# Tuning a minibinder against a cyanobacterial HEPN domain

The target was a HEPN domain-containing protein from Cyanophyceae, with this sequence: MNEYKKLLSLSLEELEIAALLLDREHYRTCLSRSYYSIYYATQALLLSQNLYASTHKGTIRLFGQHFVKTGQFSSEWAKILSDAYELRQLSDYDADFTGTFAEAKKSLEQAKAFVAEVEKLLNAQ

The starting design was an 80-residue minibinder: LLEIIKALIRRAGFQFGLDLRYLADFMDRLAEDAGSISSGELRDKVEQAGSEYEDIVADFLSFLREIAELVEALEAEEAQ

Folding the sequences together gives this model.
Amino acid sequence: MNEYKKLLSLSLEELEIAALLLDREHYRTCLSRSYYSIYYATQALLLSQNLYASTHKGTIRLFGQHFVKTGQFSSEWAKILSDAYELRQLSDYDADFTGTFAEAKKSLEQAKAFVAEVEKLLNAQ
Amino acid sequence: LLEIIKALIRRAGFQFGLDLRYLADFMDRLAEDAGSISSGELRDKVEQAGSEYEDIVADFLSFLREIAELVEALEAEEAQ
Repeated sequence: MNEYKKLLSLSLEELEIAALLLDREHYRTCLSRSYYSIYYATQALLLSQNLYASTHKGTIRLFGQHFVKTGQFSSEWAKILSDAYELRQLSDYDADFTGTFAEAKKSLEQAKAFVAEVEKLLNAQ
Repeated sequence: LLEIIKALIRRAGFQFGLDLRYLADFMDRLAEDAGSISSGELRDKVEQAGSEYEDIVADFLSFLREIAELVEALEAEEAQ
């Protein structure tokens, strides 16, 4: 099996899990799954061109370098990726962080849009 | 809720294994390149491997904390 297709499949599974968590009012974990859906989709893009970074920050850097600077994705998508990473970091390390429905829903909707854009590019290849 | 917990347990194991495989591949390539790079570059790459290992462990622990939160919620549901 092509490894990037497996990562894309995991991205879609994370979206399904995030939606279920939102419905159950588990907002912190919904935010985390929303980030991981974006992250796996980004890794799928990178692997489709034989690129990989072993860190979250490295993955974000390579996405900007190879997909945003080239014009394949607008800078808005790079901001969505980096903001999702920062929010996941905040939710993980801040004991006082409380997710809200509005935050979780926005994060999930942005993740859905990001993954759809990745699918569109990968399916055009 | 329990099915979500099961899925996250499997994902934590998968992610940890994937990250470790990539780190092992990094170390293999470093061994291949060790004779052709400067000692300073070699030191930096060894340090990078340590930093990546720390990130892998942190991600795994984050998954476990996430799972523990959902298990606590499941216990609360079962108590009602």

All structures and binding outcomes here came from computation, not from measurement.

The binder laid two helices across a mostly helical surface. On helix 1, Ile4, Leu8 and Phe14 made nonpolar contacts, Arg11 paired with the target's Glu13 and Glu14, and Gln15 hydrogen-bonded to target Tyr40. Helix 2 relied more on charge: its Asp59, Glu66, Glu69 and Glu77 met the target's Arg88, Arg33, Arg28 and Arg24, respectively, while its Arg65 paired with target Asp92. Among these polar groups, binder Phe63 rested against the target's Arg33 and Tyr36.

Each variant was compared with its parent, the best design up to that point.

## F63Q

For this binder, F63Q was predicted to help binding greatly. The glutamine on helix 2 stayed against target Tyr36 but gave up the phenylalanine's contact with target Arg33. Elsewhere, target Ser54 switched its hydrogen bond from binder Glu52 to the backbone of binder Asp19. A smaller, polar side chain may have suited these charged surroundings better than a bulky ring. This variant became the parent.

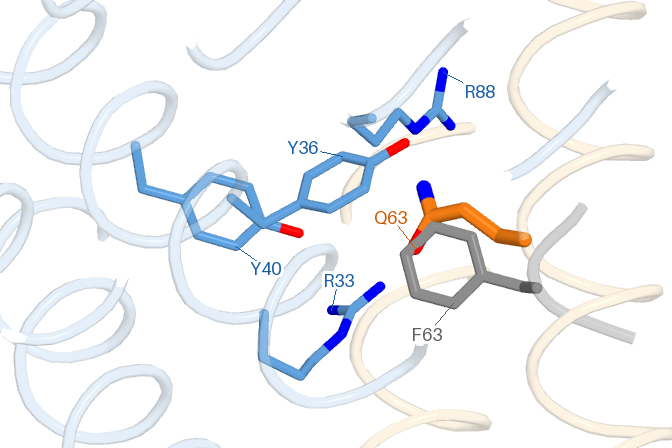
F63Q beside target Arg33 and Tyr36, with the old side chain in gray, the new one in orange and target residues in blue. The close-ups each come from a single predicted structure, whose polar contacts are dashed; the description keeps to bonds found in a majority of the models.

## E52D

When E52D was applied, modelled binding remained about the same. Glutamate and the shorter aspartate both lay against Thr55 in a target loop, so the extra reach at this helix 2 position seemed unnecessary. The parent was kept.

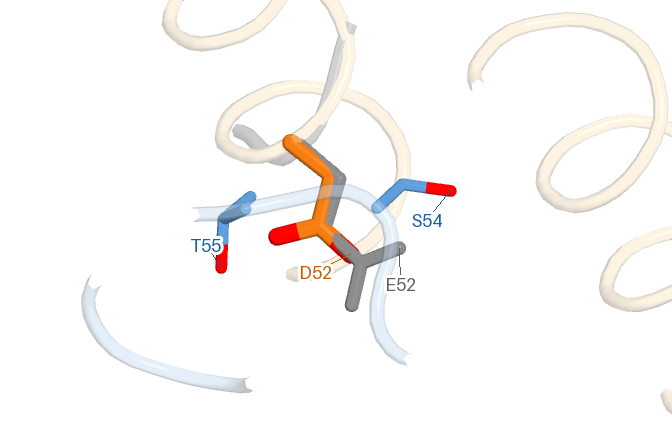
E52D near the target's Ser54 and Thr55.

## R11E, E69P and A73K

For the variant combining R11E, E69P and A73K, predicted binding was far weaker than the parent's. Binder Arg11 had formed salt bridges with target Glu13 and Glu14; glutamate put a negative charge beside them, although it paired with target Arg33. On helix 2, Pro69 lost the salt bridge to target Arg28, while Lys73 gained a hydrogen bond to target His26.

Charge repulsion and proline's tendency to disrupt helices were both plausible causes, but their effects could not be separated. None of the mutations was kept.

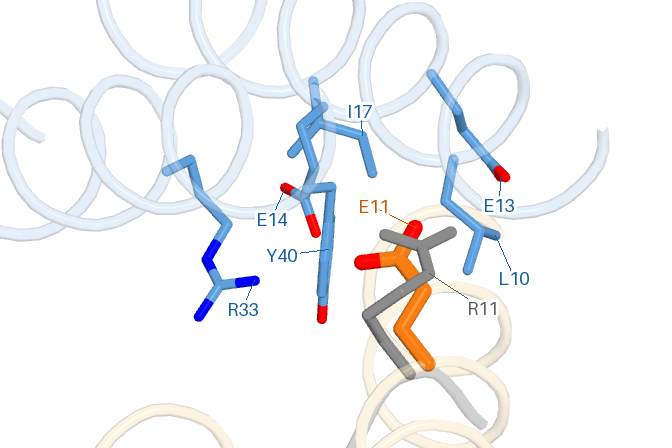
R11E among target Leu10, Glu13, Glu14 and Arg33.

## D19Q

With D19Q, the binder was expected to bind more tightly. On helix 1, Asp19 had hydrogen-bonded to target Tyr52 and, through its own backbone, to target Ser54. Glutamine bonded to the backbone of Ser54 instead. Binder Tyr22 settled against target Ala53 and Ser54, and binder Leu8 reached target Ile17, though binder Leu18 lost contacts and Tyr22 let go of target Glu3.

The longer, neutral side chain may have seated the helix better against this target loop. D19Q was carried forward.

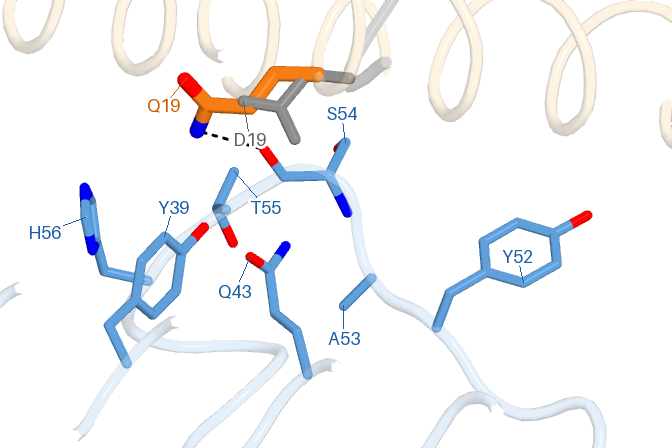
D19Q with target Tyr39 and the stretch from Tyr52 to His56.

## R11H

R11H was roughly neutral for predicted binding. Histidine replaced arginine's salt bridges to target Glu13 and Glu14 with hydrogen bonds and still touched target Leu10. This suggested that a hydrogen-bond donor could serve the acidic patch without a full positive charge. Arg11 stayed.

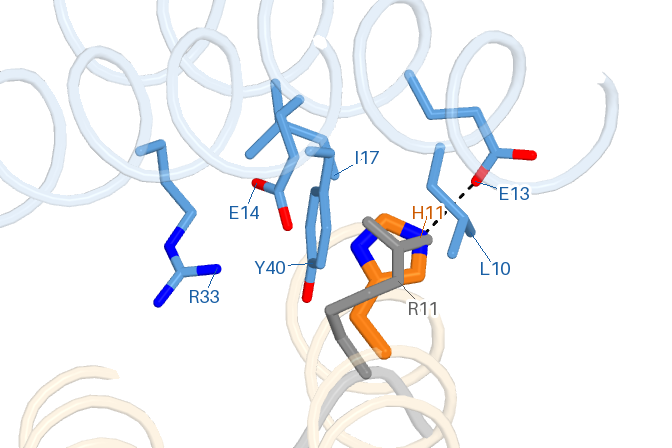
R11H facing target Leu10, Glu13 and Glu14.

## E52G

When E52G was introduced, computed binding held steady. Glycine lost the glutamate's hydrogen bond to target Ser54 and only grazed that residue and Thr55, while some helix 1 contacts shifted. As with E52D, the side chain here appeared to contribute little, and the parent was unchanged.

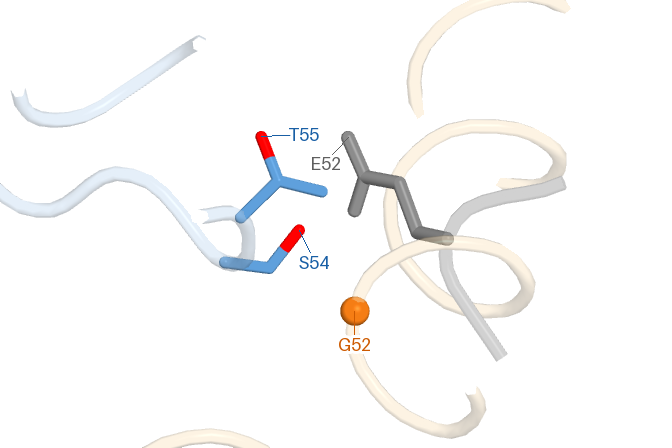
E52G alongside target Ser54 and Thr55.

## Q15N, D25M and E52D

The variant carrying Q15N, D25M and E52D was expected to bind more strongly than the parent. On helix 1, Asn15 kept the hydrogen bond to target Tyr40 but no longer touched target Tyr36, and Met25 lay against target Tyr52 as aspartate had. Binder Asp52 kept contact with target Thr55 but lost the bond to Ser54. Binder Gln19 also gained a hydrogen bond to target Tyr39, while binder Arg29 lost its bond to target Tyr52.

Removing an acid from beside an aromatic ring may have helped, but no single mutation could take the credit, and E52D alone had been neutral earlier. All three entered the new parent.

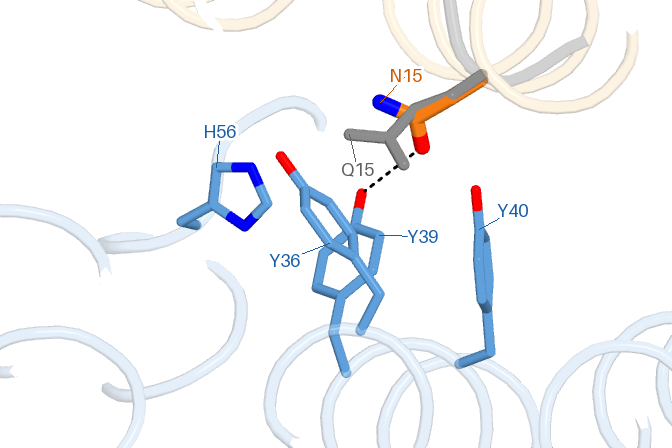
Q15N near target Tyr36, Tyr39 and Tyr40.

## E66R

With E66R, the binder was predicted to bind less tightly. On helix 2, Glu66 had bridged target Arg33 and Arg88 and hydrogen-bonded to target Ser32. Arginine gave up that network and sat near the like charge of target Arg28. It did pair with target Asp92, but binder Arg65 lost that same partner. This basic patch appeared to prefer an acid, and Glu66 was retained.

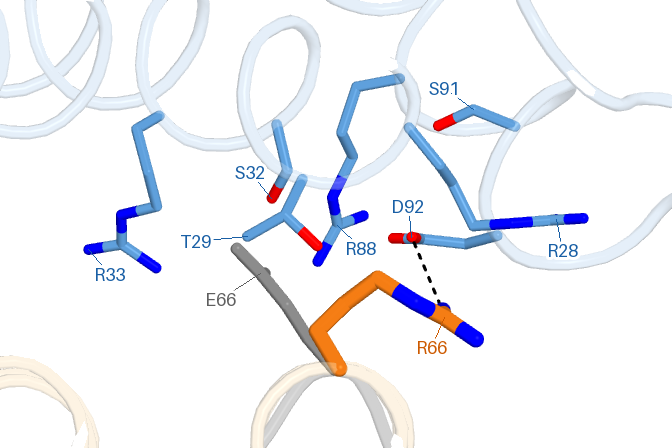
E66R amid target Arg28, Ser32, Arg33, Arg88 and Asp92.

## M25R

For this binder, M25R made little difference to predicted binding. Arginine leaned on target Tyr52 much as methionine had. Both have long, flexible chains that can lie along a ring, which may explain the tie. Met25 remained.

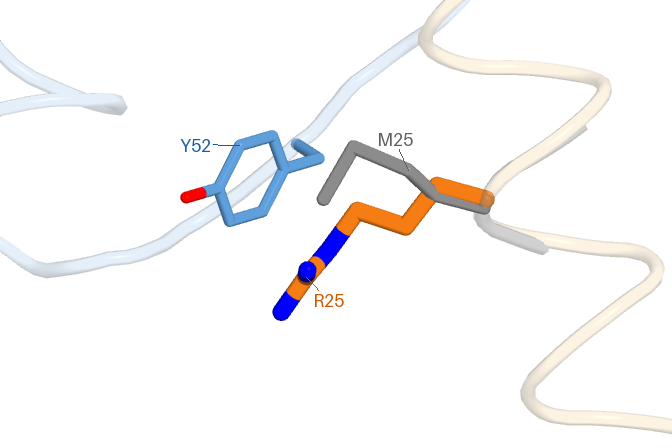
M25R next to target Tyr52.

## N15V, Q63V and E66R

When N15V, Q63V and E66R were applied together, modelled binding weakened sharply. Binder Val15 touched target Tyr36 and Tyr40 but lost the hydrogen bond to the latter, while Val63 preserved contact with target Tyr36. Binder Arg66 again abandoned target Arg33 and Arg88 for Asp92, close to Arg28.

E66R had been unfavorable alone, and placing two β-branched valines in helices may have added to the cost. The variant was set aside.

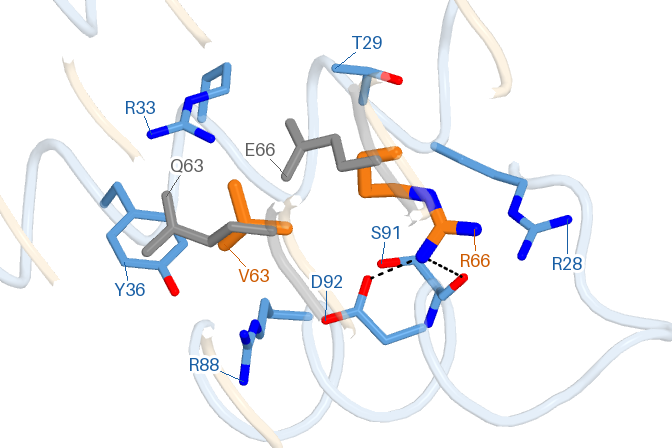
E66R and Q63V with target Arg28, Arg33, Tyr36, Arg88 and Asp92.

## L8F

For the L8F variant, expected binding fell far below the parent's. Phenylalanine touched the same target residues as leucine, Ile17 and Arg33, but polar contacts changed elsewhere. Binder Asn15 and Gln19 lost their hydrogen bonds to target Tyr40 and Tyr39, and binder Arg65 lost its salt bridge to target Asp92. Despite some new contacts, the larger ring may have nudged helix 1 out of its seat. Leu8 was kept.

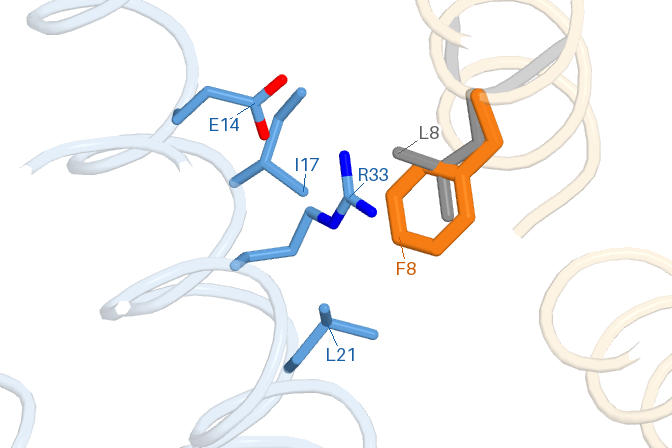
L8F beside target Ile17 and Arg33.

## N15A

With N15A, the binder was expected to bind about as tightly. Alanine only brushed target Tyr40, and binder Gln19 lost its bond to the backbone of target Ser54. Binder Phe14 gained contact with Tyr40, perhaps compensating. The asparagine's hydrogen bond therefore looked dispensable, though the parent stayed as it was.

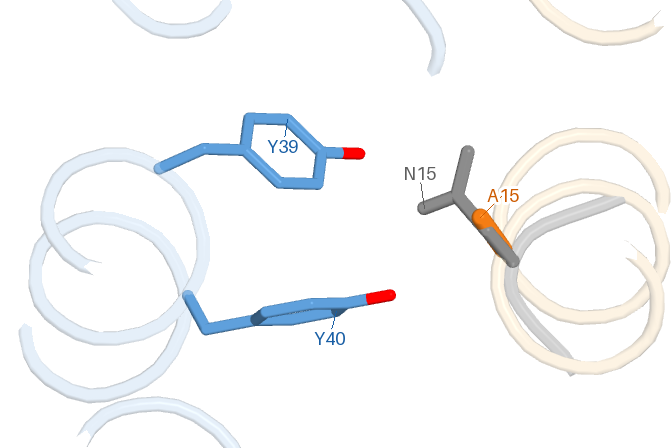
N15A near target Tyr39 and Tyr40.

## R11V, Y22V and E77D

Together, R11V, Y22V and E77D were predicted to hinder binding severely. Binder Val11 offered nonpolar contact but no salt bridges to target Glu13 and Glu14. Binder Val22 still touched target Tyr52 but fell short of Ala53 and Ser54, and nearby binder Gln19 lost its hydrogen bonds. On helix 2, Asp77 preserved the salt bridge to target Arg24.

The losses pointed toward the helix 1 mutations, without showing which mattered more. None was carried forward.

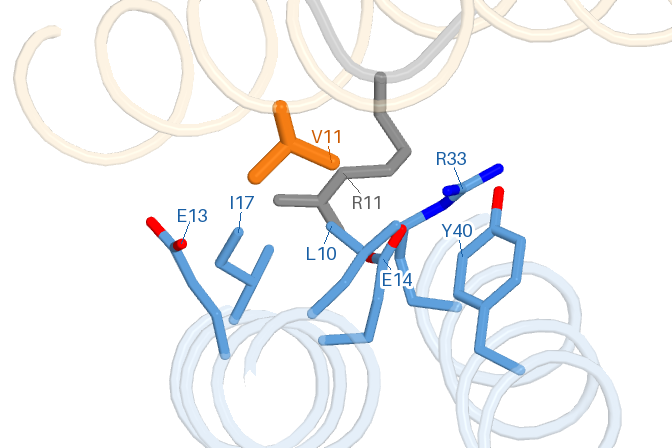
R11V among target Leu10, Glu13, Glu14 and Ile17.

## F14Y

When F14Y was made, computed binding was essentially unchanged. Either ring on helix 1 covered target Leu7 and Leu10, so the added hydroxyl seemed to be tolerated. Binder Asn15 lost its hydrogen bond to target Tyr40, again at no clear cost. Phe14 stayed in the parent.

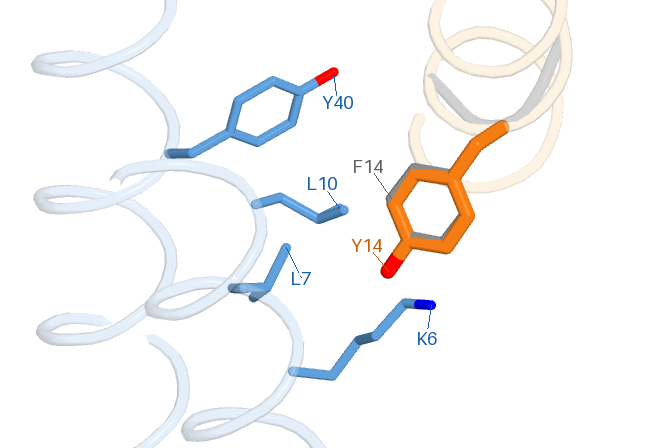
F14Y with target Lys6, Leu7, Leu10 and Tyr40.

## F14Y, Q19R and Q63N

For the variant with F14Y, Q19R and Q63N, predicted binding was weaker than the parent's. Binder Tyr14 kept the ring's contacts and added target Lys6. Binder Arg19 still bonded to the backbone of target Ser54 but exchanged target Tyr39 for His56, and binder Asn63 gained hydrogen bonds to target Arg33 and Tyr36.

These contacts did not readily explain the decline. Since F14Y alone was neutral, the other mutations or the combination were the likelier cause. The parent was retained.

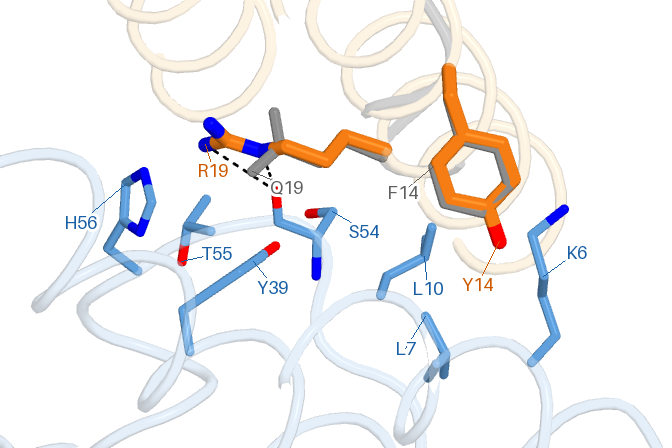
Q19R and F14Y with target Leu7, Leu10, Tyr39, Ser54 and His56.

## L1V

With L1V, the binder was expected to bind just as tightly. Leucine at the binder's N-terminal tip had only skimmed target Arg24 and His26. Valine made closer contact with Arg24, apparently too peripheral a change to matter, and was not adopted.

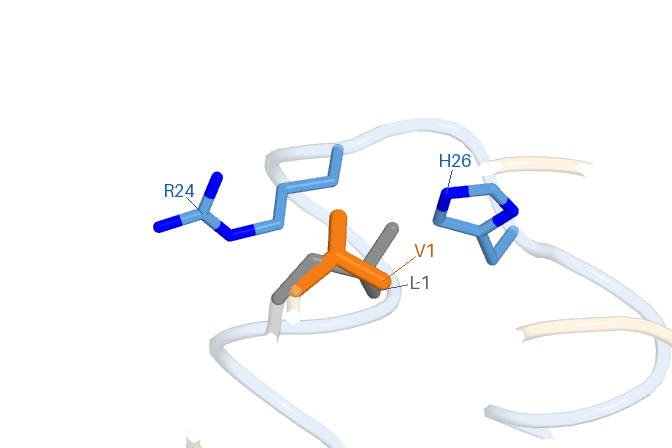
L1V near target Arg24 and His26.

## The best design

The best design carried Q15N, D19Q, D25M, E52D and F63Q. It was predicted to bind far better than the starting design, and its interface was modelled with confidence.

Its sequence was: LLEIIKALIRRAGFNFGLQLRYLAMFMDRLAEDAGSISSGELRDKVEQAGSDYEDIVADFLSQLREIAELVEALEAEEAQ

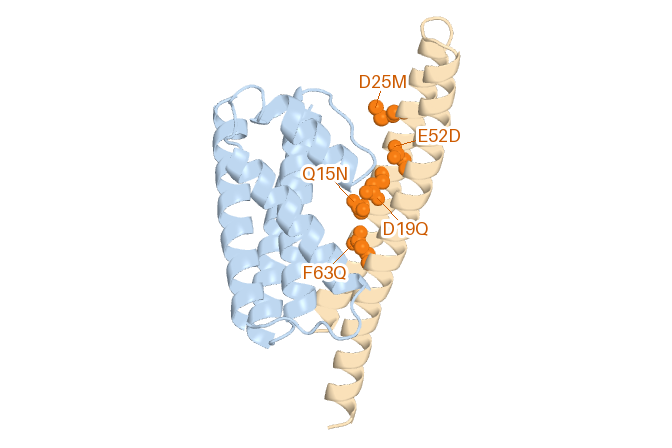
The final complex, with the target in pale blue, the binder in pale orange and side chains that differ from the start as orange spheres.

## What this target wants from a binder

On helix 1, the predictions favored leucine at position 8 against target Ile17 and Arg33, and a hydrogen-bond donor, arginine or histidine, at position 11 facing target Glu13 and Glu14. Glutamine was preferred to aspartate at position 19, beside the target's Ser54 loop. Binder Tyr22 also covered that loop, though it was never changed alone.

On helix 2, they strongly favored glutamine over phenylalanine at position 63, next to target Tyr36. Glutamate was preferred at position 66, between target Arg33 and Arg88. The best design also kept Arg65, Glu69 and Glu77 opposite complementary target charges, although their individual contributions were not isolated. Binder positions 1, 14, 15, 25 and 52 tolerated the single substitutions tried.

The clearest things to avoid were phenylalanine at binder positions 8 and 63 and arginine at 66. Glutamate or valine at 11, valine at 22 and proline at 69 were also suspect, but appeared only in combinations. Overall, the predictions favored moderately sized side chains near target Arg33, with polar partners matched to the charged patches around it.